Redesigning a minibinder against a bacterial iron-containing alcohol dehydrogenase

The starting design is a 63-residue minibinder, a small protein with one main helix and four strands, posed against a bacterial iron-containing alcohol dehydrogenase. The target sequence used here may be only one domain of the enzyme. Structures and outcomes alike are computed, never measured: "better" and "worse" below reflect predicted interfaces, and whether any of these designs really binds is unknown.

Target sequence: MLPAAVIYDAELTLSLPVGLSVASGLNGLAHCVDGMWAPRADPINQALGAEGIRALARGLPLIAGDPSGIEGRELALYGAYLSAVAFASAGSGLHHKICHVLGGTYELPHAETHATVLPYVLAFNAPAAPEAAGRIAHALGSDSGTAEAAVAALDELRVRLHAPTALRDYGLTEADLPGAVERVLAVVPPSNPRPVTGNNLTALLRAALTGAAPATQLEEI

Starting design: GYRPKVVRYIKDGEVHRREYEIPEDEPMSVEELEREAEALIREGAVLVSIRYRSRLYFYRPRR

This is the structural model for those sequences.
Amino acid sequence: MLPAAVIYDAELTLSLPVGLSVASGLNGLAHCVDGMWAPRADPINQALGAEGIRALARGLPLIAGDPSGIEGRELALYGAYLSAVAFASAGSGLHHKICHVLGGTYELPHAETHATVLPYVLAFNAPAAPEAAGRIAHALGSDSGTAEAAVAALDELRVRLHAPTALRDYGLTEADLPGAVERVLAVVPPSNPRPVTGNNLTALLRAALTGAAPATQLEEI
Amino acid sequence: GYRPKVVRYIKDGEVHRREYEIPEDEPMSVEELEREAEALIREGAVLVSIRYRSRLYFYRPRR
């Protein structure tokens, strides 16, 4: 039986603007992270996602620091492929459900929404998912596998890449939060490792709205 | 000269990496890369990535 094959030419990506490469890479990173608690998460797609995170975390800063270098581009393509496979296998978790509502109902831009929301979902879920937190933290290059290490490592990467920080910059308002919370609650996957309530989801979305520092210890109500 | 070939594969939840130097006057064909990936998949790899001559080849088991 012949294996399925996909071929990419990394030299063709050298002409892509750095900003586009970083934005698409951060979206791929979000696929890998959210896949850790998605409905069909399993040891295989979690290993694929962790390697995708490792590749993207190393490749994206190389692209930003040396846009004409091939190494960063090769790592980003490798990580992007893994992120797509992991996402197709694991399905959509809490992160994607939030972003789908924000993009669909409130028309927030796709890449910026994913980049802004991801650290808050990570901070929300990581304390309740210590194995996923460890995989994410180590893949991001931390020596520690704690929820705090995963959140800190993601923040450091995002600061280095100048990622978006607050949903209010893209048109979301405090008045939108009750409707957004209601819509997301209706679609929260049962697989999510931390129970999602109106109160803790409101706190999550408010932090993402204002750009407050992500917290690994968000209180349940 | 030589061109590097980097093979990465995921097996049993672990990432494995092999690096080779391929003579420029005897480049590997796509069919040879495929046979190498096929062998790794038969041994239990769930994904094989081969980087060679600025291209990335990805192989997965068929369902």
């Amino acid at each position: 039986m012949l294996p399925a094959a996909v071929i990419y030419d990394a030299e063709l990506t050298l002409s892509l603007p750095v900003g586009l490469s970083v934005a698409s890479g951060l979206n791929g990173l979000a696929h890998c992270v959210d896949g850790m608690w998605a409905p069909r998460a399993d040891p295989i797609n979690q290993a694929l996602g962790a390697e995708g995170i490792r590749a993207l975390a190393r490749g994206l800063p190389l692209i930003a620091g040396d846009p004409s270098g091939i190494e960063g581009r090769e790592l980003a393509l490798y990580g992007a492929y893994l992120s797509a496979v992991a996402f197709a296998s694991a399905g959509s978790g809490l992160h994607h459900k939030i972003c789908h509502v924000l993009g669909g109902t409130y028309e927030l831009p796709h890449a910026e929404t994913h980049a802004t929301v991801l650290p808050y979902v990570l901070a929300f879920n990581a304390p309740a998912a210590p194995e996923a937190a460890g995989r994410i933290a180590h893949a991001l290059g931390s020596d520690s596998g704690t929820a705090e290490a995963a959140v800190a490592a993601l923040d450091e990467l995002r600061v280095r890449l100048h990622a978006p920080t607050a949903l209010r910059d893209y048109g979301l308002t405090e008045a939108d939060l009750p409707g957004a919370v209601e819509r997301v609650l209706a679609v929260v996957p049962p697989s999510n490792p931390r129970p999602v309530t109106g109160n803790n989801l409101t706190a999550l979305l408010r932090a993402a709205l204002t750009g407050a520092a992500p917290a690994t210890q968000l209180e349940e109500i | 000269g030589y061109r590097p070939k980097v093979v990465r594969y995921i097996k049993d939840g672990e990432v494995h990496r092999r690096e080779y130097e391929i003579p420029e006057d005897e480049p590997m064909s796509v069919e040879e890369l495929e046979r190498e990936a096929e062998a790794l998949i038969r041994e239990g790899a769930v994904l094989v990535s081969i980087r060679y001559r600025s291209r990335l080849y990805f192989y997965r088991p068929r369902r």

In the model, the binder's last strand lies beside a target strand near the enzyme's N-terminus. The backbones of the binder's Ser54, Leu56, Phe58 and Arg60 hydrogen-bond with those of the target's Ala10, Tyr8, Val6 and Ala4. Ser54 also hydrogen-bonds with the target's Glu11. Around this seam, the binder's Ile10, Val46 and Leu47 press on a greasy patch that includes the target's Ile44, Leu48, Tyr81 and Leu82. Binder Arg8 lies against target Tyr78, and binder Arg51 forms a salt bridge with target Glu74. At the far edge, the binder's Glu38, Ile41, Tyr59 and Arg62 gather around the target's first few residues. Each trial below applies its changes to the reference, the best design at that point, which begins as this starting design.

Trial 1 is V30L. For this variant, the predicted binding affinity improves. Residue 30 is on the binder's helix and has no steady contact with the target as either Val or Leu. Elsewhere, binder Ser54 trades its hydrogen bond with target Glu11 for one with Asp9, and binder Arg55 leaves target Ile7. These shifts don't clearly explain the gain; the larger Leu may simply fill space better near the interface. The reference now carries V30L.

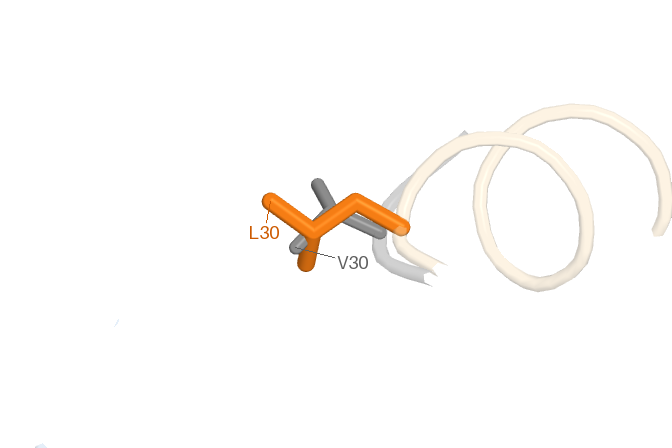
Close-up of V30L, with the old side chain gray, the new one orange and any target residues blue; no target residue is close enough to be drawn. Dashes in these pictures mark polar contacts in a single prediction; the text counts only contacts that most of the models share.

Trial 2 is G13V. Carrying it, the binder is predicted to be a much weaker binder than the reference. Gly13 is in the loop between the binder's first two strands, where it only grazes target Ala47. The variant has no trustworthy modelled placement, so its contacts can't be read. Val is bulkier and stiffer than Gly, which may not suit this loop as it stands. The reference is unchanged.

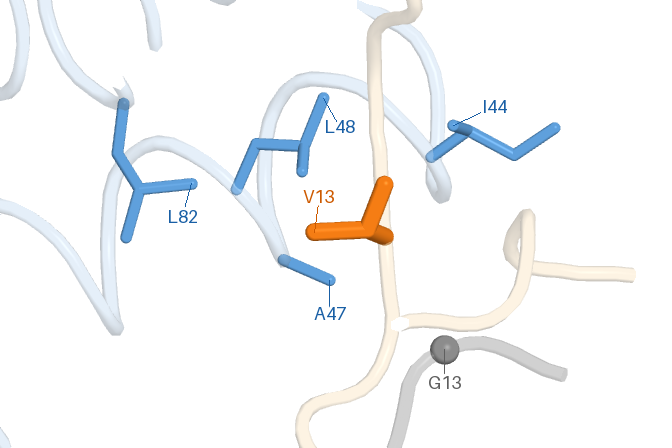
Close-up of G13V, the variant laid onto the earlier design's pose, with target Ile44, Ala47, Leu48 and Leu82.

Trial 3 is G13V + R17E. Scored against the reference, this variant's predicted binding is judged far worse. Val13 now settles on the target's Pro43 and Ile44, a sensible greasy match. Residue 17, on the binder's second strand, has no steady target contact before or after. Binder Arg60 loses a hydrogen bond with target Tyr81, but that seems a small loss for so large a predicted drop, which the contacts leave largely unexplained. Neither change is kept.

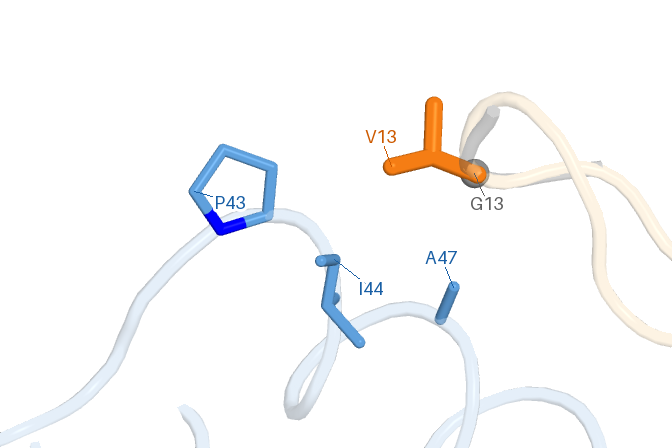
Close-up of G13V, with target Pro43, Ile44 and Ala47.

Trial 4 is G13V + Y59F. The variant's predicted grip on the target is far looser than the reference's. Tyr59, on the binder's last strand, normally rests on the target's Pro3 and Ala5. Phe keeps the aromatic ring and drops only the hydroxyl, yet neither Phe59 nor Val13 can be placed with confidence. The contacts give no reason, and the pair can't be separated here. The reference stays as it was.

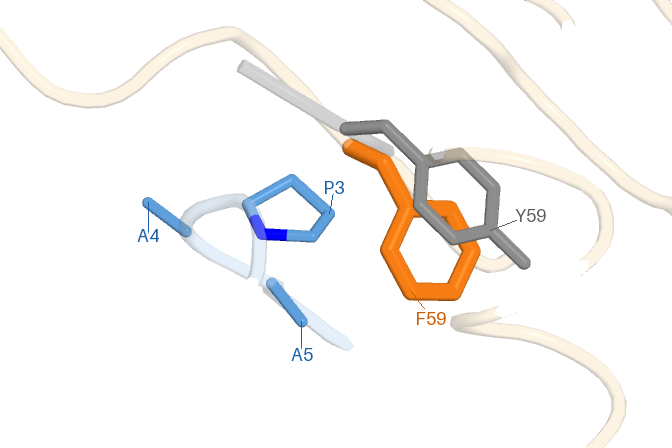
Close-up of Y59F, with target Pro3, Ala4 and Ala5.

Trial 5 is G13V + R17E + Y59F. For this variant, the predicted binding affinity improves. Val13 packs against the target's Pro43 and Ile44, Phe59 keeps the Pro3 and Ala5 contacts, and Glu17 still touches nothing steadily. Binder Ser54 returns from target Asp9 to Glu11, Leu56 gains contact with Leu77, and Arg60 swaps its hydrogen bond with Tyr81 for packing. Since G13V does badly alone and with either partner, the gain belongs to the set, possibly through effects inside the binder. All three changes join V30L in the reference.

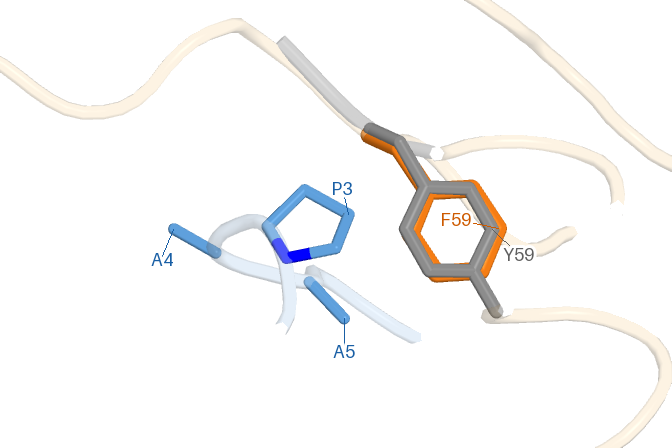
Close-up of Y59F, with target Pro3, Ala4 and Ala5.

Trial 6 is R8E + L30E + S54G. With these changes, the binder is predicted to be much weaker than the reference. On the first strand, Glu8 merely brushes target Tyr78, where Arg8 had lain firmly. Glu30 touches target Ile7 as lightly as Leu30 did. In the loop before the last strand, Gly54 loses the hydrogen bonds that Ser54 makes with target Ala10 and Glu11. Gly has no hydroxyl, which may account for part of the drop, but the three changes can't be told apart. None is carried forward.

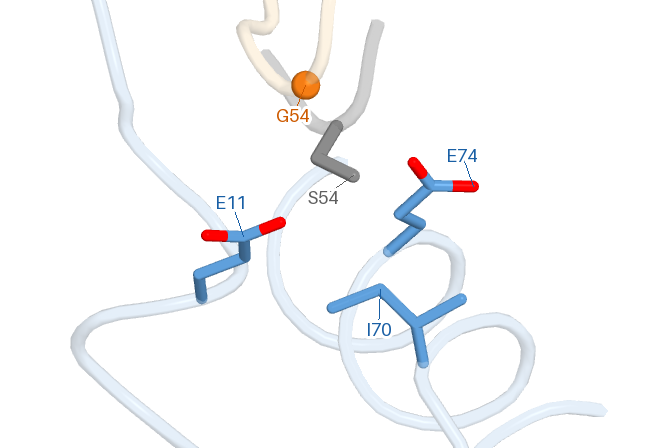
Close-up of S54G, with target Glu11, Ile70 and Glu74.

Trial 7 is E38K + S54A. Measured against the reference in the same computation, this variant's predicted binding is judged far worse. In the reference, Glu38 on the binder's helix rests on target Pro3, and Ser54 hydrogen-bonds with target Ala10 and Glu11. The variant has no reliable placement, so its new contacts are unknown. Ala lacks the hydroxyl of Ser, and Lys reverses the charge of Glu; either could matter. The reference keeps Glu38 and Ser54.

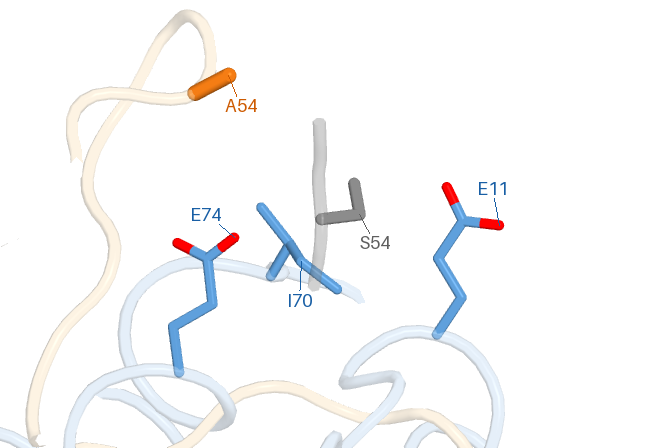
Close-up of S54A, the variant laid onto the earlier design's pose, with target Glu11, Ile70 and Glu74.

Trial 8 is R8F + R60M + R62M. The variant's predicted grip is far looser than the reference's. Phe8 keeps target Tyr78 and adds Glu51. In the binder's C-terminal tail, Met60 holds target Val85 but lets go of Tyr81, while Met62 moves from Met1 to Pro3 and Ala4 and gives up Arg62's hydrogen bond to the backbone of Leu2. Met lacks the charged, polar end of Arg, a plausible cost at the last two sites, though the changes came together. The reference is unaltered.

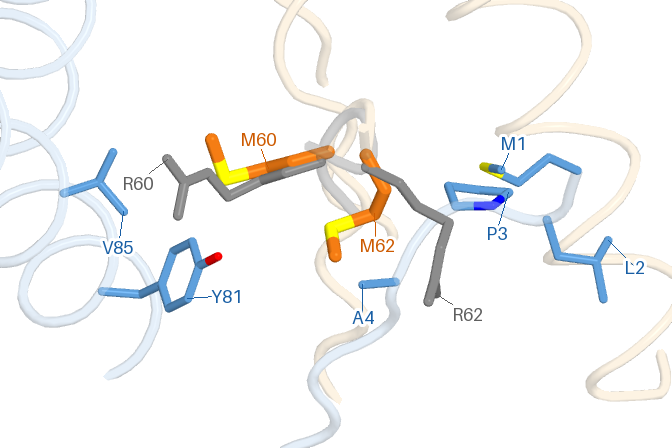
Close-up of R60M and R62M, with target Met1, Leu2, Pro3, Ala4, Tyr81 and Val85.

Trial 9 is V13L + S54I. For this variant, the predicted binding affinity declines sharply. Val13 had packed on the target's Pro43 and Ile44, and Ser54 had hydrogen-bonded with Ala10 and Glu11. No dependable placement emerges for the variant. Ile is bulky and greasy where Ser is small and polar, so it is a doubtful match for charged Glu11; whether Leu13 also hurts can't be told. Both changes are dropped.

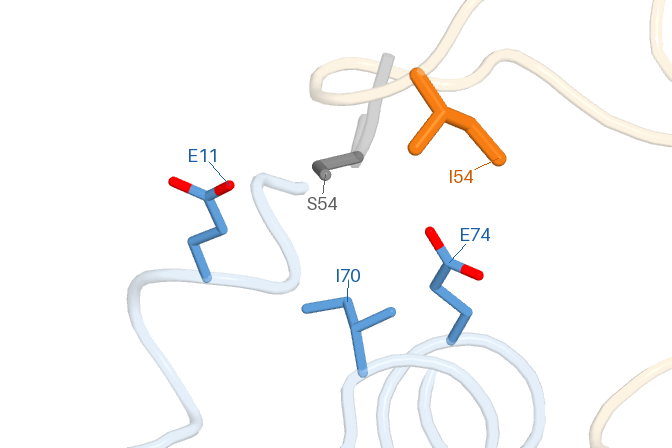
Close-up of S54I, the variant laid onto the earlier design's pose, with target Glu11, Ile70 and Glu74.

Trial 10 is E38D + F58P. Carrying these, the binder is predicted to be far weaker than the reference. Phe58 is in the middle of the binder's last strand; its backbone pairs with target Val6, and its ring covers Tyr8, Tyr78 and Tyr81. The variant can't be confidently placed. Pro generally disrupts strand pairing and also removes the aromatic ring, which makes it the likelier culprit, though E38D isn't tested apart from it. The reference stands.

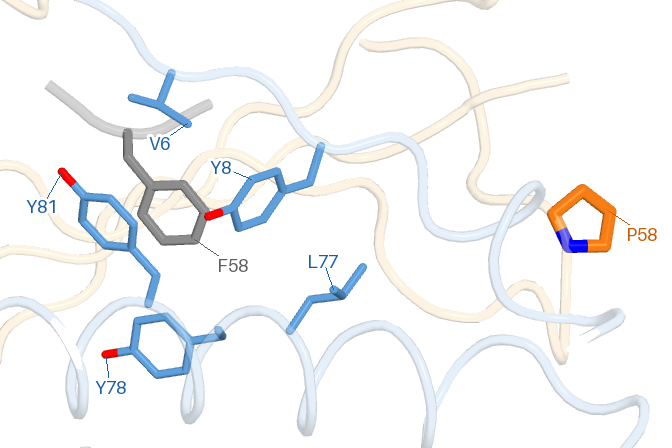
Close-up of F58P, the variant laid onto the earlier design's pose, with target Val6, Tyr8, Leu77, Tyr78 and Tyr81.

Trial 11 is R51K. Scored against the reference, its predicted binding is judged far worse. On the binder's third strand, Lys51 keeps the salt bridge with target Glu74 but loses the close packing that Arg51 had there. Binder Ser54 again exchanges target Glu11 for Asp9, and binder Arg60 loses its contact with Tyr81. The smaller Lys may cover Glu74 less well, though that alone hardly accounts for so large a drop. Arg51 remains.

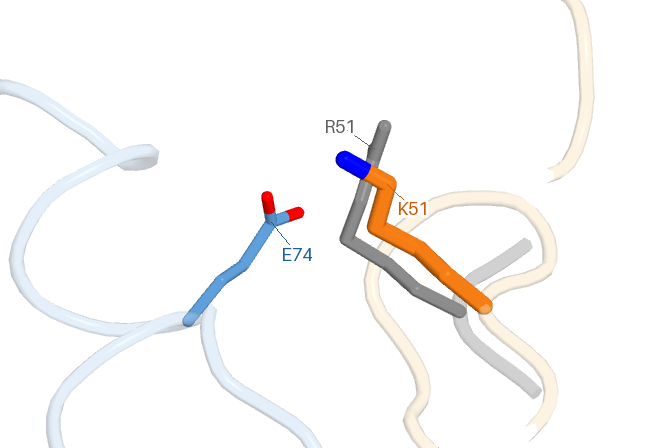
Close-up of R51K, with target Glu74.

Trial 12 is R8W + L56F + F59Y. The variant's predicted grip on the target is far looser than the reference's. Leu56 had packed among the target's Glu74, Leu77 and Tyr78, Arg8 had covered Tyr78, and Phe59 had touched Pro3 and Ala5. None of the three new side chains has a trustworthy placement. The added bulk of Trp8 and Phe56 may not fit these occupied sites, but the changes can't be separated. The reference is kept whole.

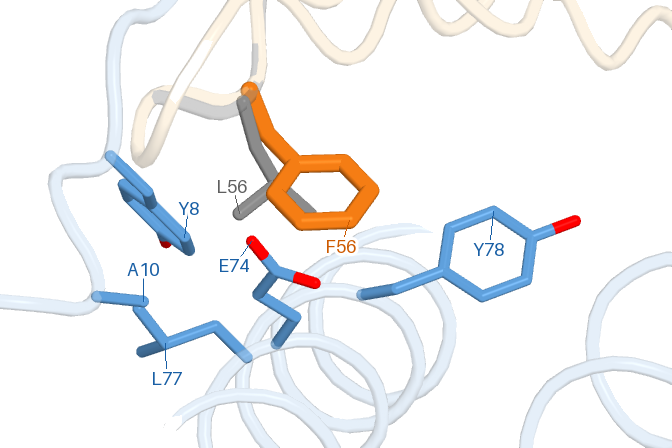
Close-up of L56F, with target Tyr8, Ala10, Glu74, Leu77 and Tyr78.

Trial 13 is R8Q + V15I. For this variant, the predicted binding affinity declines. Gln8 still lies on target Tyr78, and Ile15, on the binder's second strand, still packs on target Glu51 as Val15 did. Binder Leu47 gains target Val85, while Arg60 loses Tyr81. The direct contacts barely change, so they don't explain the result; the loss of Arg8's positive charge near Glu51 is one possibility. Neither change is adopted.

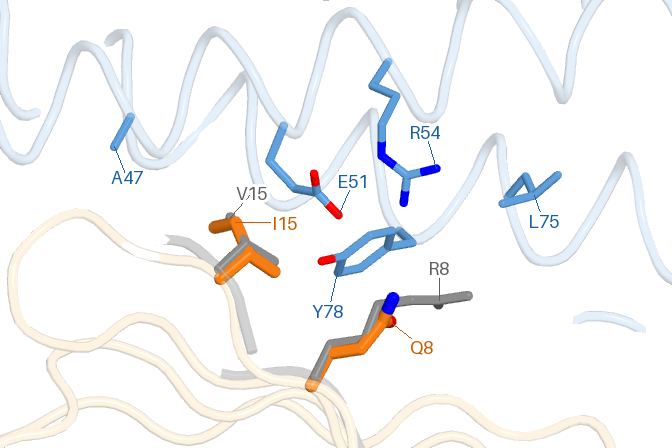
Close-up of R8Q and V15I, with target Ala47, Glu51, Arg54, Leu75 and Tyr78.

Trial 14 is R60K. With this change, the binder is predicted to be much weaker than the reference. Arg60 had lain across the target's Tyr81 and Val85, but Lys60 makes no steady contact, and the whole modelled pose shifts. Binder Ser54 loses its hydrogen bond with target Glu11, and Leu56 loses Tyr78. Lys keeps the positive charge, so charge alone seems insufficient; the broad, flat end of Arg may suit this surface better. Arg60 stays.

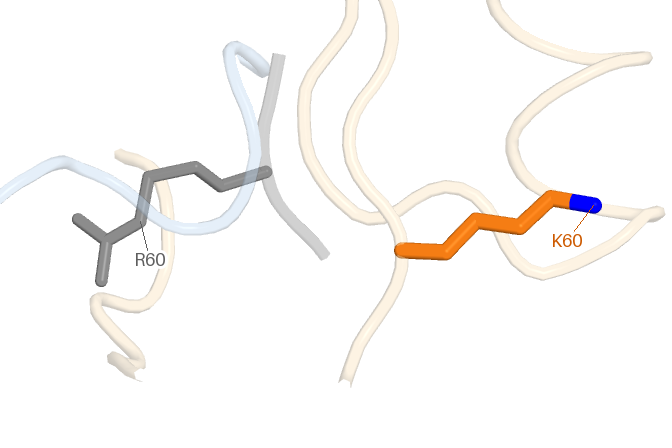
Close-up of R60K, the old binder laid onto the new pose; no target residue is close enough to be drawn.

Trial 15 is M28V + R51K. Set against the reference, this variant's predicted binding is judged better. Residue 28, in the loop leading to the binder's helix, has no steady target contact before or after. Lys51 both packs on target Glu74 and keeps the salt bridge. Binder Glu38 gains target Leu2, Ser54 moves from Glu11 to Asp9, and Arg62's hydrogen bond passes from the backbone of Leu2 to that of Met1. R51K alone does far worse, so the result depends on the pairing, for reasons the contacts don't show. Both changes enter the reference.

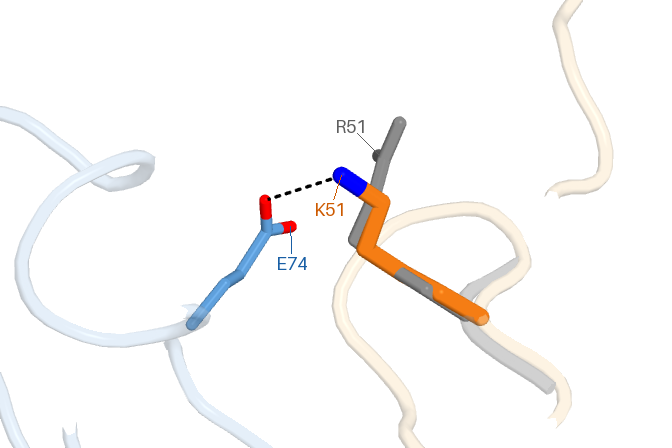
Close-up of R51K, with target Glu74.

Trial 16 is R53K + R62E. The variant's predicted grip is about as tight as the reference's, no more and no less. Residue 53, in the loop before the last strand, grazes target Glu74 as Arg or Lys. Glu62 loses Arg62's hydrogen bond to the backbone of Met1 and only skims Met1, Leu2 and Pro3. That contact may therefore contribute little, unless R53K offsets its loss. The reference is not replaced.

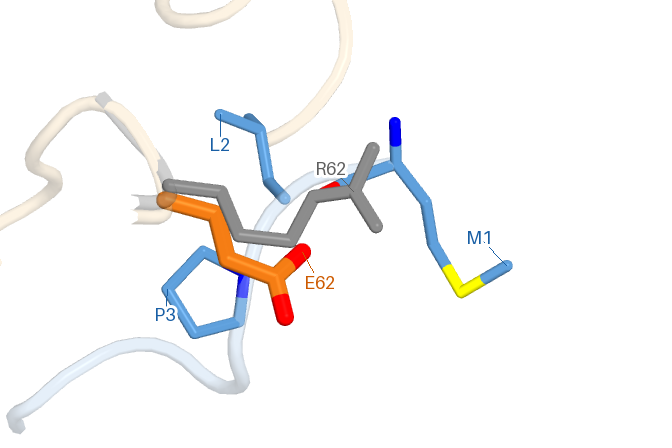
Close-up of R62E, with target Met1, Leu2 and Pro3.

Trial 17 is R60Y. For this variant, the predicted binding affinity drops steeply. Tyr60 packs on target Ala4, with a backbone hydrogen bond there, but abandons Tyr81 and Val85. Binder Glu38 loses Leu2, and Arg62 shifts its hydrogen bond from the backbone of Met1 to that of Leu2 while picking up Ala4. An aromatic ring evidently doesn't replace Arg's long, charged side chain in this model. Arg60 is retained.

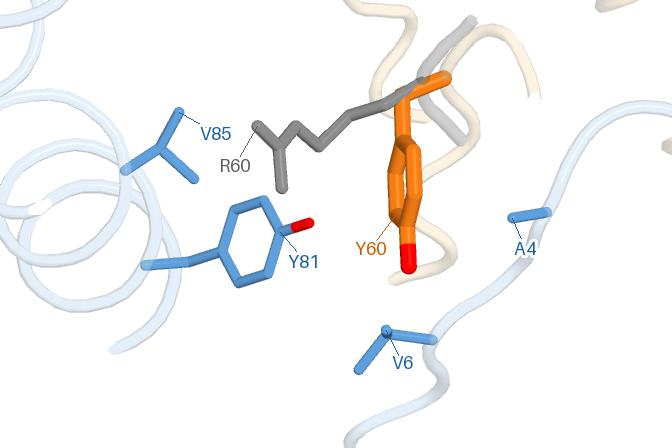
Close-up of R60Y, with target Ala4, Val6, Tyr81 and Val85.

Trial 18 is E17R + K51S. Carrying these, the binder is predicted to be much weaker than the reference. Lys51 had packed on target Glu74 and formed a salt bridge with it, while Glu17 had no steady contact. The variant has no confident placement. Ser is short and uncharged, so it can't form that salt bridge, a likely part of the loss, though E17R may contribute. The reference is unchanged.

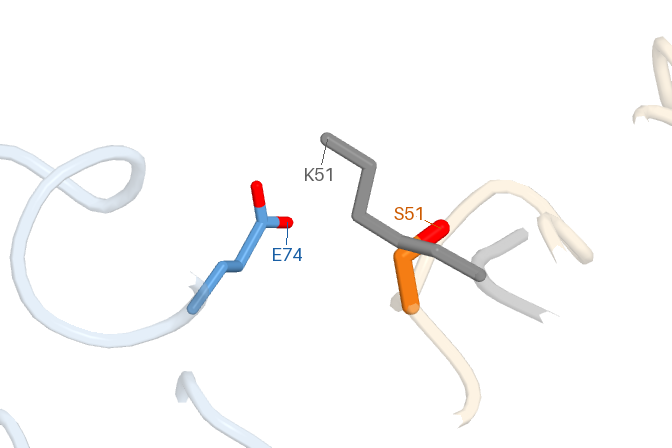
Close-up of K51S, the variant laid onto the earlier design's pose, with target Glu74.

The overall best is therefore the design from trial 15, carrying V30L + G13V + R17E + Y59F + M28V + R51K. It is predicted to be far better than the starting design, and its modelled interface is confident.

Final design: GYRPKVVRYIKDVEVHEREYEIPEDEPVSLEELEREAEALIREGAVLVSIKYRSRLYFFRPRR

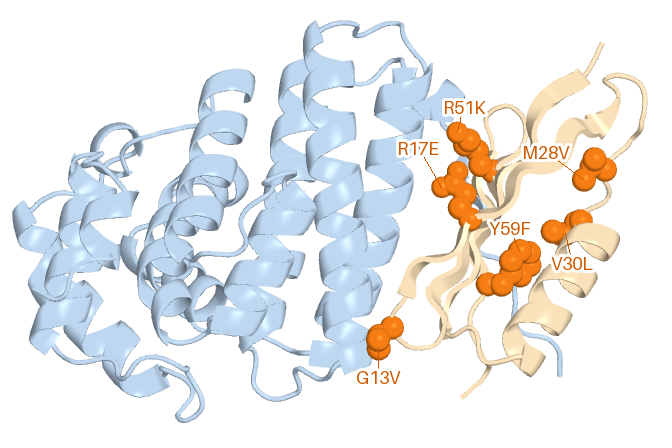
The whole final complex, with the target pale blue, the binder pale orange and the side chains that differ from the start shown as orange spheres.

What the predictions favor is a binder whose last strand pairs with the target's strand from Val6 to Asp9, with greasy side chains filling in around it. Phe58 and Leu56 are central to that strand, and Pro at 58 or Phe at 56 goes with a large predicted loss, though always beside other changes. Position 60 gives the clearest lesson: Arg is favored over Tyr81 and Val85, since Lys and Tyr each do far worse alone. Position 54 appears to want a small polar Ser near Asp9 and Glu11; Gly, Ala and Ile all accompany large losses, but never alone.

Opposite Glu74, position 51 favors a positive charge, with Lys working only alongside M28V. Arg is the safest choice at position 8 against Tyr78, as every replacement there falls in a weaker variant. Val13 suits Pro43 and Ile44, but only in the company of Glu17 and Phe59. Leu is favored at position 30, while position 62 looks more tolerant. The predictions advise against breaking the paired strand, trimming Arg60, or judging a change by its own contacts alone, because several changes here help only in combination.